# Designing a minibinder against a resolvase/invertase-type recombinase catalytic domain-containing protein

Target sequence: MTPREQTAAPVVLYVCADRAGRASSEATQRAEAEGQAFAQERGLTITEVVTDTYGESDPVRRSGWRRVRQLAQTGDVTAVLVRWPSVIAPECASDLRHREAAWLRDHGVRVQYTWAPLSSKSSEAG

Starting binder: SFLLIFLLYALEMAEKNKPESSGELEHVLMDALQEAVKKYGIKNPEEMAEKVRKIIKNYGLKAYEKIKELAEKEAQ

None of these binders has been made or tested, so all structures and binding effects are predictions.

## Helix 2 and its neighbours

What does E26→R + E35→L do to the starting binder?

Prediction: Computed binding goes down. In binder helix 2, E26 hydrogen-bonds to the backbone of target E91 despite their like charges, and E35 forms a salt bridge with target R30. The variant gives up both carboxylates and cannot be placed reliably, so the start remains the working design.

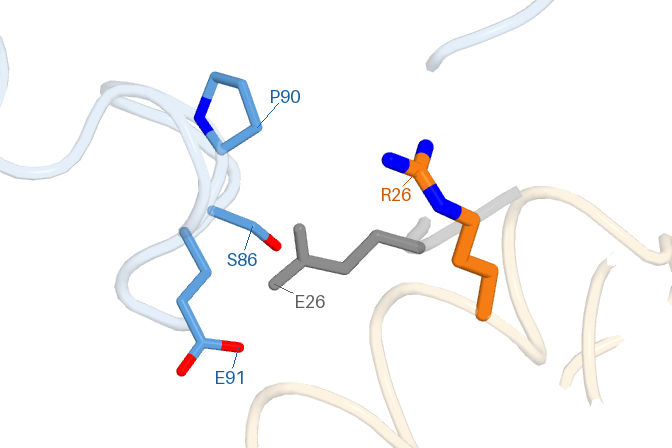
E26→R near target S86, P90 and E91, with the old side chain gray, the new one orange and target residues blue. The close-ups each come from a single predicted structure, whose polar contacts are dashed; the discussion ignores those that don't recur across predictions.

How does E24→D + H27→F fare?

Prediction: It ranks lower. Binder E24 pairs with target R19 and rests on Y54, while binder H27 hydrogen-bonds to the backbone of target C16. Shorter reach at 24 or lost polarity at 27 could be responsible, but the new arrangement is uncertain.

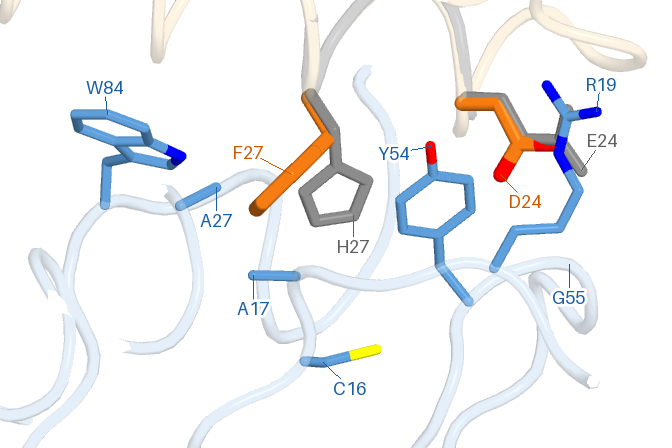
E24→D + H27→F, overlaid on the earlier pose, near target C16, R19, Y54 and W84.

What happens with Q34→I?

Prediction: The modelled interaction gets weaker. Binder Q34 lies against target W84 and W115 and hydrogen-bonds to target E34 and W115. Isoleucine's branched hydrocarbon cannot supply those bonds, which may be why no dependable complex emerges.

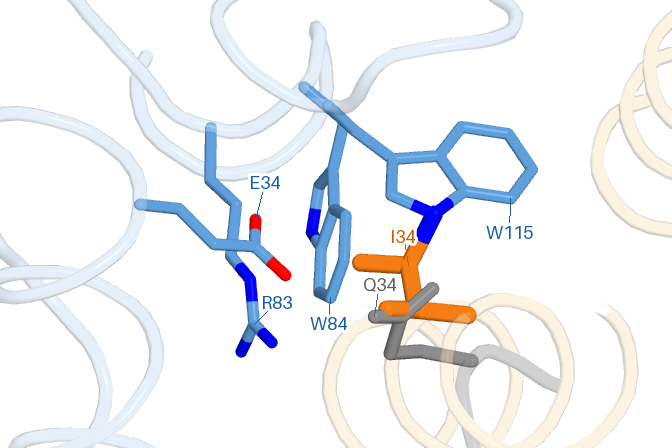
Q34→I beside target E34, R83, W84 and W115.

And the polar pair H27→N + Q34→E?

Prediction: This variant is inferior by the score. Its contacts are unresolved. Asparagine shortens the binder side chain that touches target Y54 and V87, while glutamate would bring a negative charge close to target E34, a possible source of repulsion.

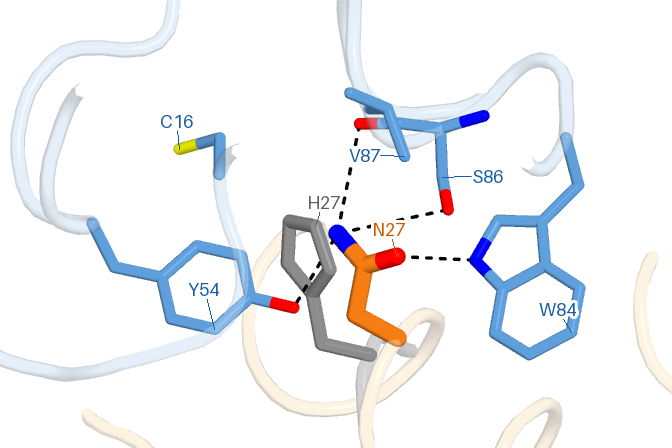
H27→N among target C16, Y54, W84, S86 and V87.

Does the charge-preserving E35→D make a difference?

Prediction: It ranks worse. Aspartate is one methylene shorter, so it may struggle to reproduce binder E35's packing and salt bridge with target R30, though the model is too uncertain to confirm this.

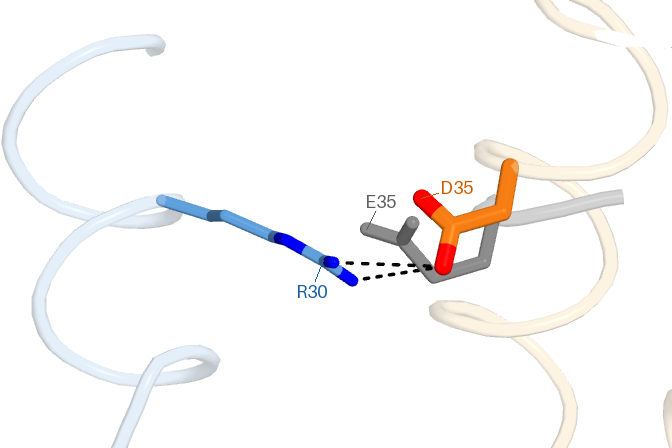
E35→D next to target R30.

What about K18→E, in the loop before helix 2?

Prediction: Computed binding drops. Binder K18 makes a backbone hydrogen bond with target R19, which glutamate could in principle keep. That contact does not explain why the variant lacks a reliable placement.

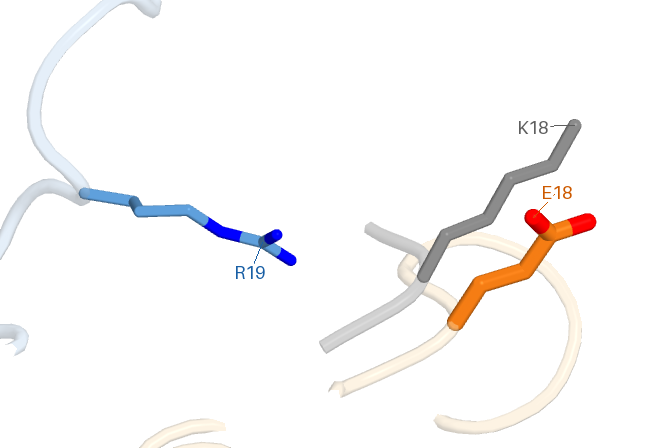
K18→E next to target R19.

How does H27→F behave alone?

Prediction: The variant ranks lower. Phenylalanine offers a ring for target Y54 and V87, but lacks the nitrogens that let histidine bond to the target's C16 backbone. No clear binding mode appears, suggesting that this position needs a polar group.

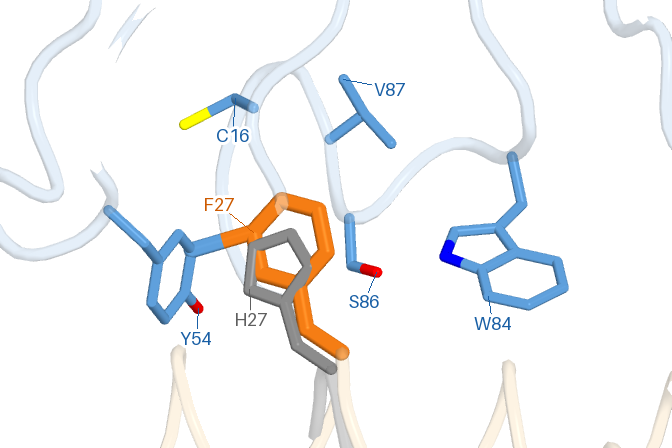
H27→F among target C16, Y54, W84, S86 and V87.

What follows from L33→S + P45→V?

Prediction: The modelled interaction weakens. Binder L33 in helix 2 and P45 in helix 3 both touch target W115, and P45 also meets target P117. Serine offers less nonpolar surface and valine changes the local shape, so either might disturb this patch, but the resulting geometry is unclear.

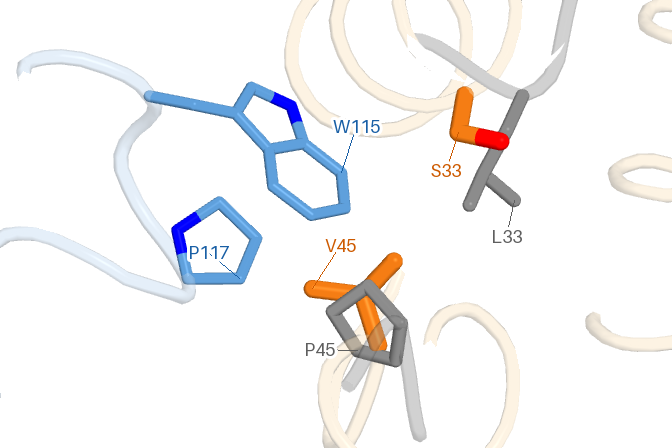
L33→S + P45→V around target W115 and P117.

## Facing target Y54, S86 and P117

Where does E24→L rank?

Prediction: It ranks better and becomes the working design. Binder position 24 trades its salt bridge for packing against target R19 and keeps touching Y54. Leucine plausibly suits the arginine's hydrocarbon stem and the tyrosine ring. Elsewhere, binder H27 gains contact with target S86, and binder Q34 loses its hydrogen bond to target E34.

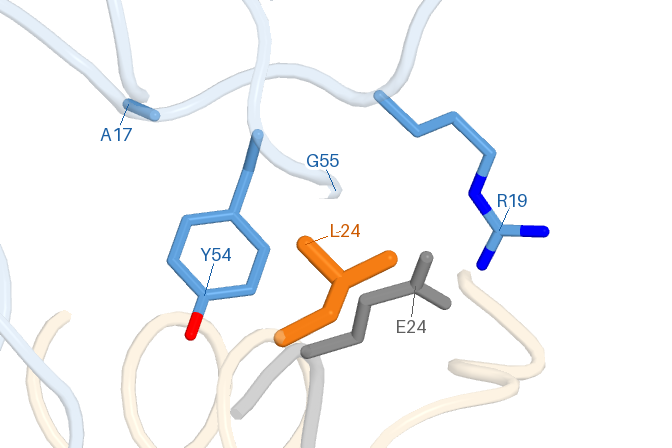
E24→L beside target A17, R19, Y54 and G55.

What does H27→N + E46→K do in this background?

Prediction: Computed binding goes up sharply, and both substitutions are carried forward. Binder N27 gives up histidine's contacts with target C16, Y54 and V87, keeps a bond to the S86 backbone, and adds hydrogen bonds to the W84 and S86 side chains. Its compact amide, both donor and acceptor, seems well matched to these groups.

In helix 3, binder K46 loses glutamate's salt bridge to target K121 and only grazes P117 and L118. The contacts point toward N27, but neither substitution is isolated, and N27 ranks worse in its earlier pairing with Q34→E.

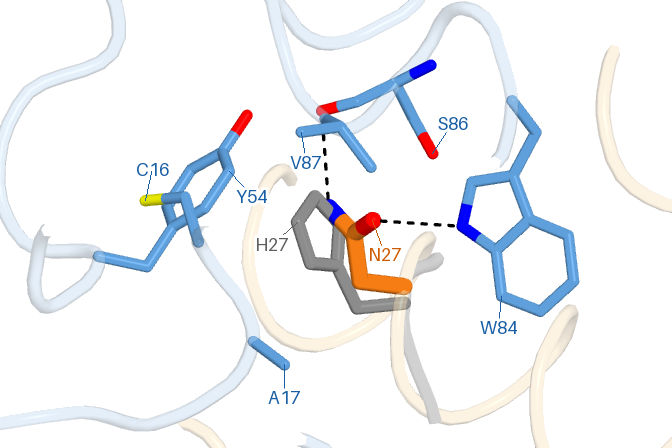
H27→N near target C16, Y54, W84, S86 and V87.

How does L24→E + Q34→E compare?

Prediction: It is inferior by the score. Binder E24 regains the salt bridge to target R19. The glutamate at binder position 34 keeps glutamine's contacts with target W84 and W115, but sits near the like charge of target E34. Repulsion, the loss of leucine or both may account for the decline.

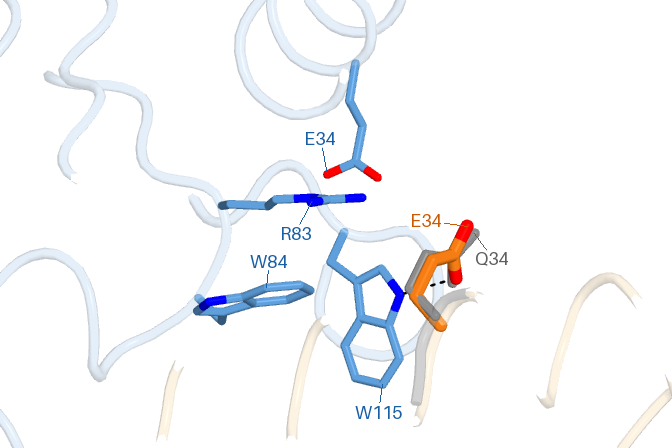
Q34→E beside target E34, R83, W84 and W115.

What is the effect of L24→S + L33→W?

Prediction: The modelled interaction gets much weaker. Serine probably cannot cover target R19 and Y54 as binder L24 does, and tryptophan may crowd target W115 where binder L33 fits. Without a trustworthy structure, both ideas remain conjecture.

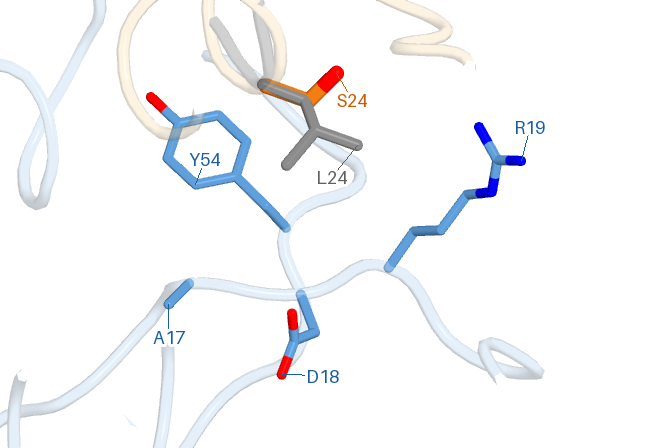
L24→S, overlaid on the earlier pose, near target A17, D18, R19 and Y54.

What about two aromatics, E35→W + K46→F?

Prediction: The variant ranks far lower. Binder K46 has only slight contact with target P117 and L118, whereas E35 forms a salt bridge with target R30. Losing that bridge is the likelier cause, though the new contacts cannot be established.

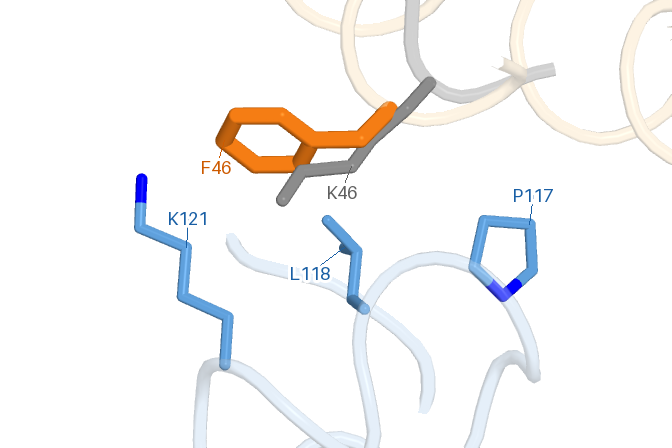
K46→F near target P117, L118 and K121.

## Around target P90, E34 and R19

How does G23→W + L24→E turn out?

Prediction: It is superior by the score and becomes the working design. Binder G23, with no side chain, merely brushes target Y54 and P90. Tryptophan nestles against target C16, Y54, R62, A89 and P90 and hydrogen-bonds to the S86 backbone, apparently filling unused space. Binder E24 restores the salt bridge to target R19 while retaining leucine's packing partners, so the gain belongs to the pair.

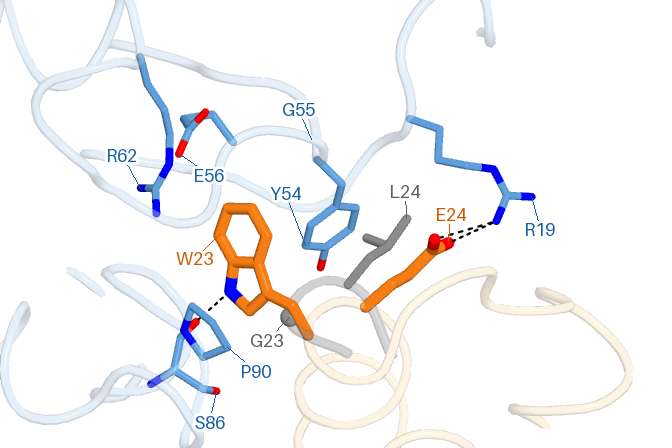
G23→W + L24→E among target R19, Y54, R62, S86 and P90.

What does a positive charge bring in Q34→K?

Prediction: Computed binding goes down. Binder K34 forms a salt bridge with target E34 and touches W84 and W115, but loses glutamine's hydrogen bond to W115. Binder W23, N27 and V37 gain contacts, while binder E35 and A49 lose packing against target R30 and W115, respectively. The gains apparently do not offset the losses.

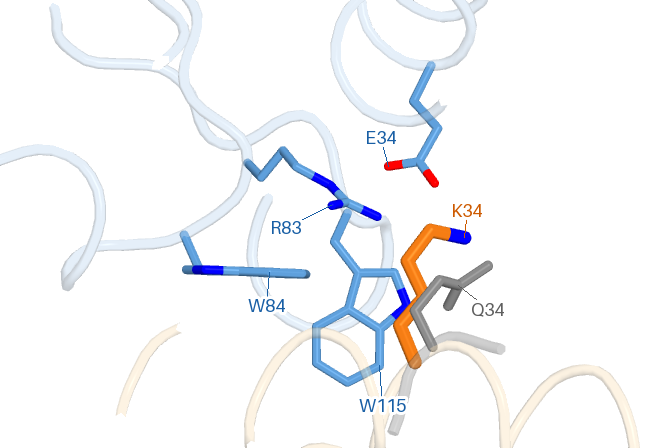
Q34→K beside target E34, R83, W84 and W115.

Where does Q34→E + P45→A stand?

Prediction: It ranks worse. Binder A45 keeps proline's partners, target W115 and P117. The new glutamate still bonds to target W115 but again approaches target E34, suggesting repulsion. Binder K16 also loses a salt bridge to target E26, and binder K46 leaves target P117, so the cause may be shared.

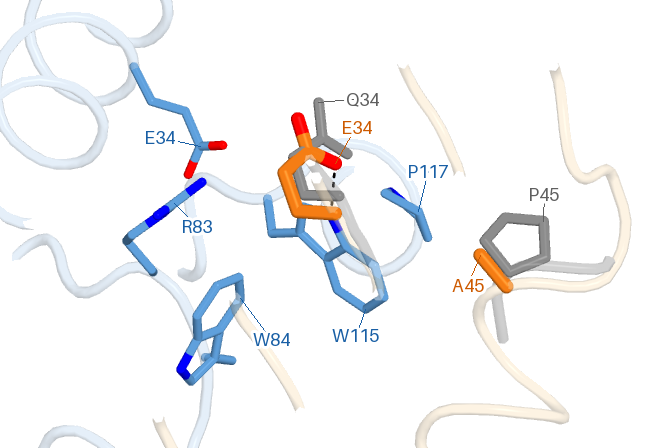
Q34→E + P45→A near target E34, W84, W115 and P117.

What happens with K16→L + E24→L?

Prediction: Computed binding falls steeply. In helix 1, binder L16 loses lysine's salt bridge to target E26 and finds no lasting partner. Binder L24 still touches target R19 and Y54 but forms no salt bridge, and binder E20 stops packing against R19. Since E24→L alone helps earlier, the loss of K16 is the stronger suspect, although neighbouring W23 may have changed what position 24 prefers.

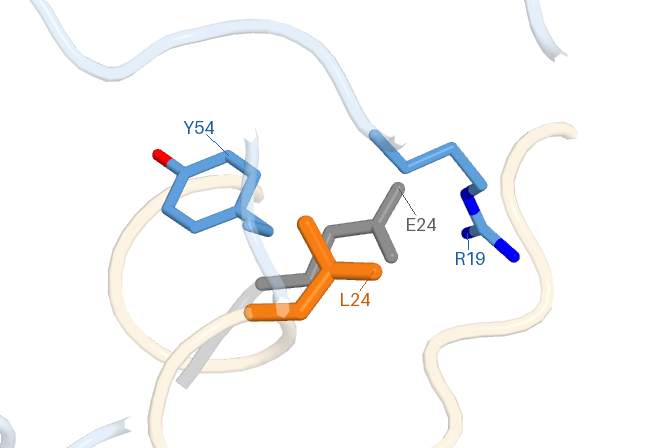
E24→L beside target R19 and Y54.

## The whole interface

The best design carries G23→W + H27→N + E46→K, with position 24 back at its original glutamate. It ranks far higher than the start, and its interface is predicted with confidence.

Final binder: SFLLIFLLYALEMAEKNKPESSWELENVLMDALQEAVKKYGIKNPKEMAEKVRKIIKNYGLKAYEKIKELAEKEAQ

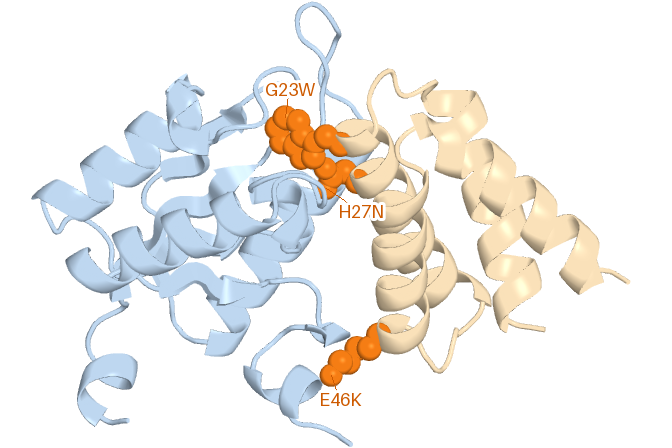
The final complex, with the target pale blue, the binder pale orange and the side chains of G23→W + H27→N + E46→K as orange spheres.

The predictions favor an interface carried mainly by binder helix 2, with a large aromatic at 23 near target Y54 and P90 and a small amide at 27 bonding to target W84 and S86, although each arrives alongside another substitution. Binder M30, L33, P45 and A49 provide nonpolar cover for target W115, and neutral Q34 adds a hydrogen bond to it.

Complementary charges surround this core: binder K16 meets target E26, binder E20 and E24 meet target R19, binder D31 and E35 meet target R30, and binder E26 and R53 meet target R97 and E91, respectively. Position 24 appears to need enough side chain to pack against target R19 and Y54, with leucine or glutamate serving according to context.

The predictions argue against phenylalanine at 27, shortening E35, reversing the charge of K18, and replacing Q34 with isoleucine or lysine. Paired substitutions also caution against an acid at 34, a much smaller or larger residue at 33, and giving up the salt bridges at 16 or 35.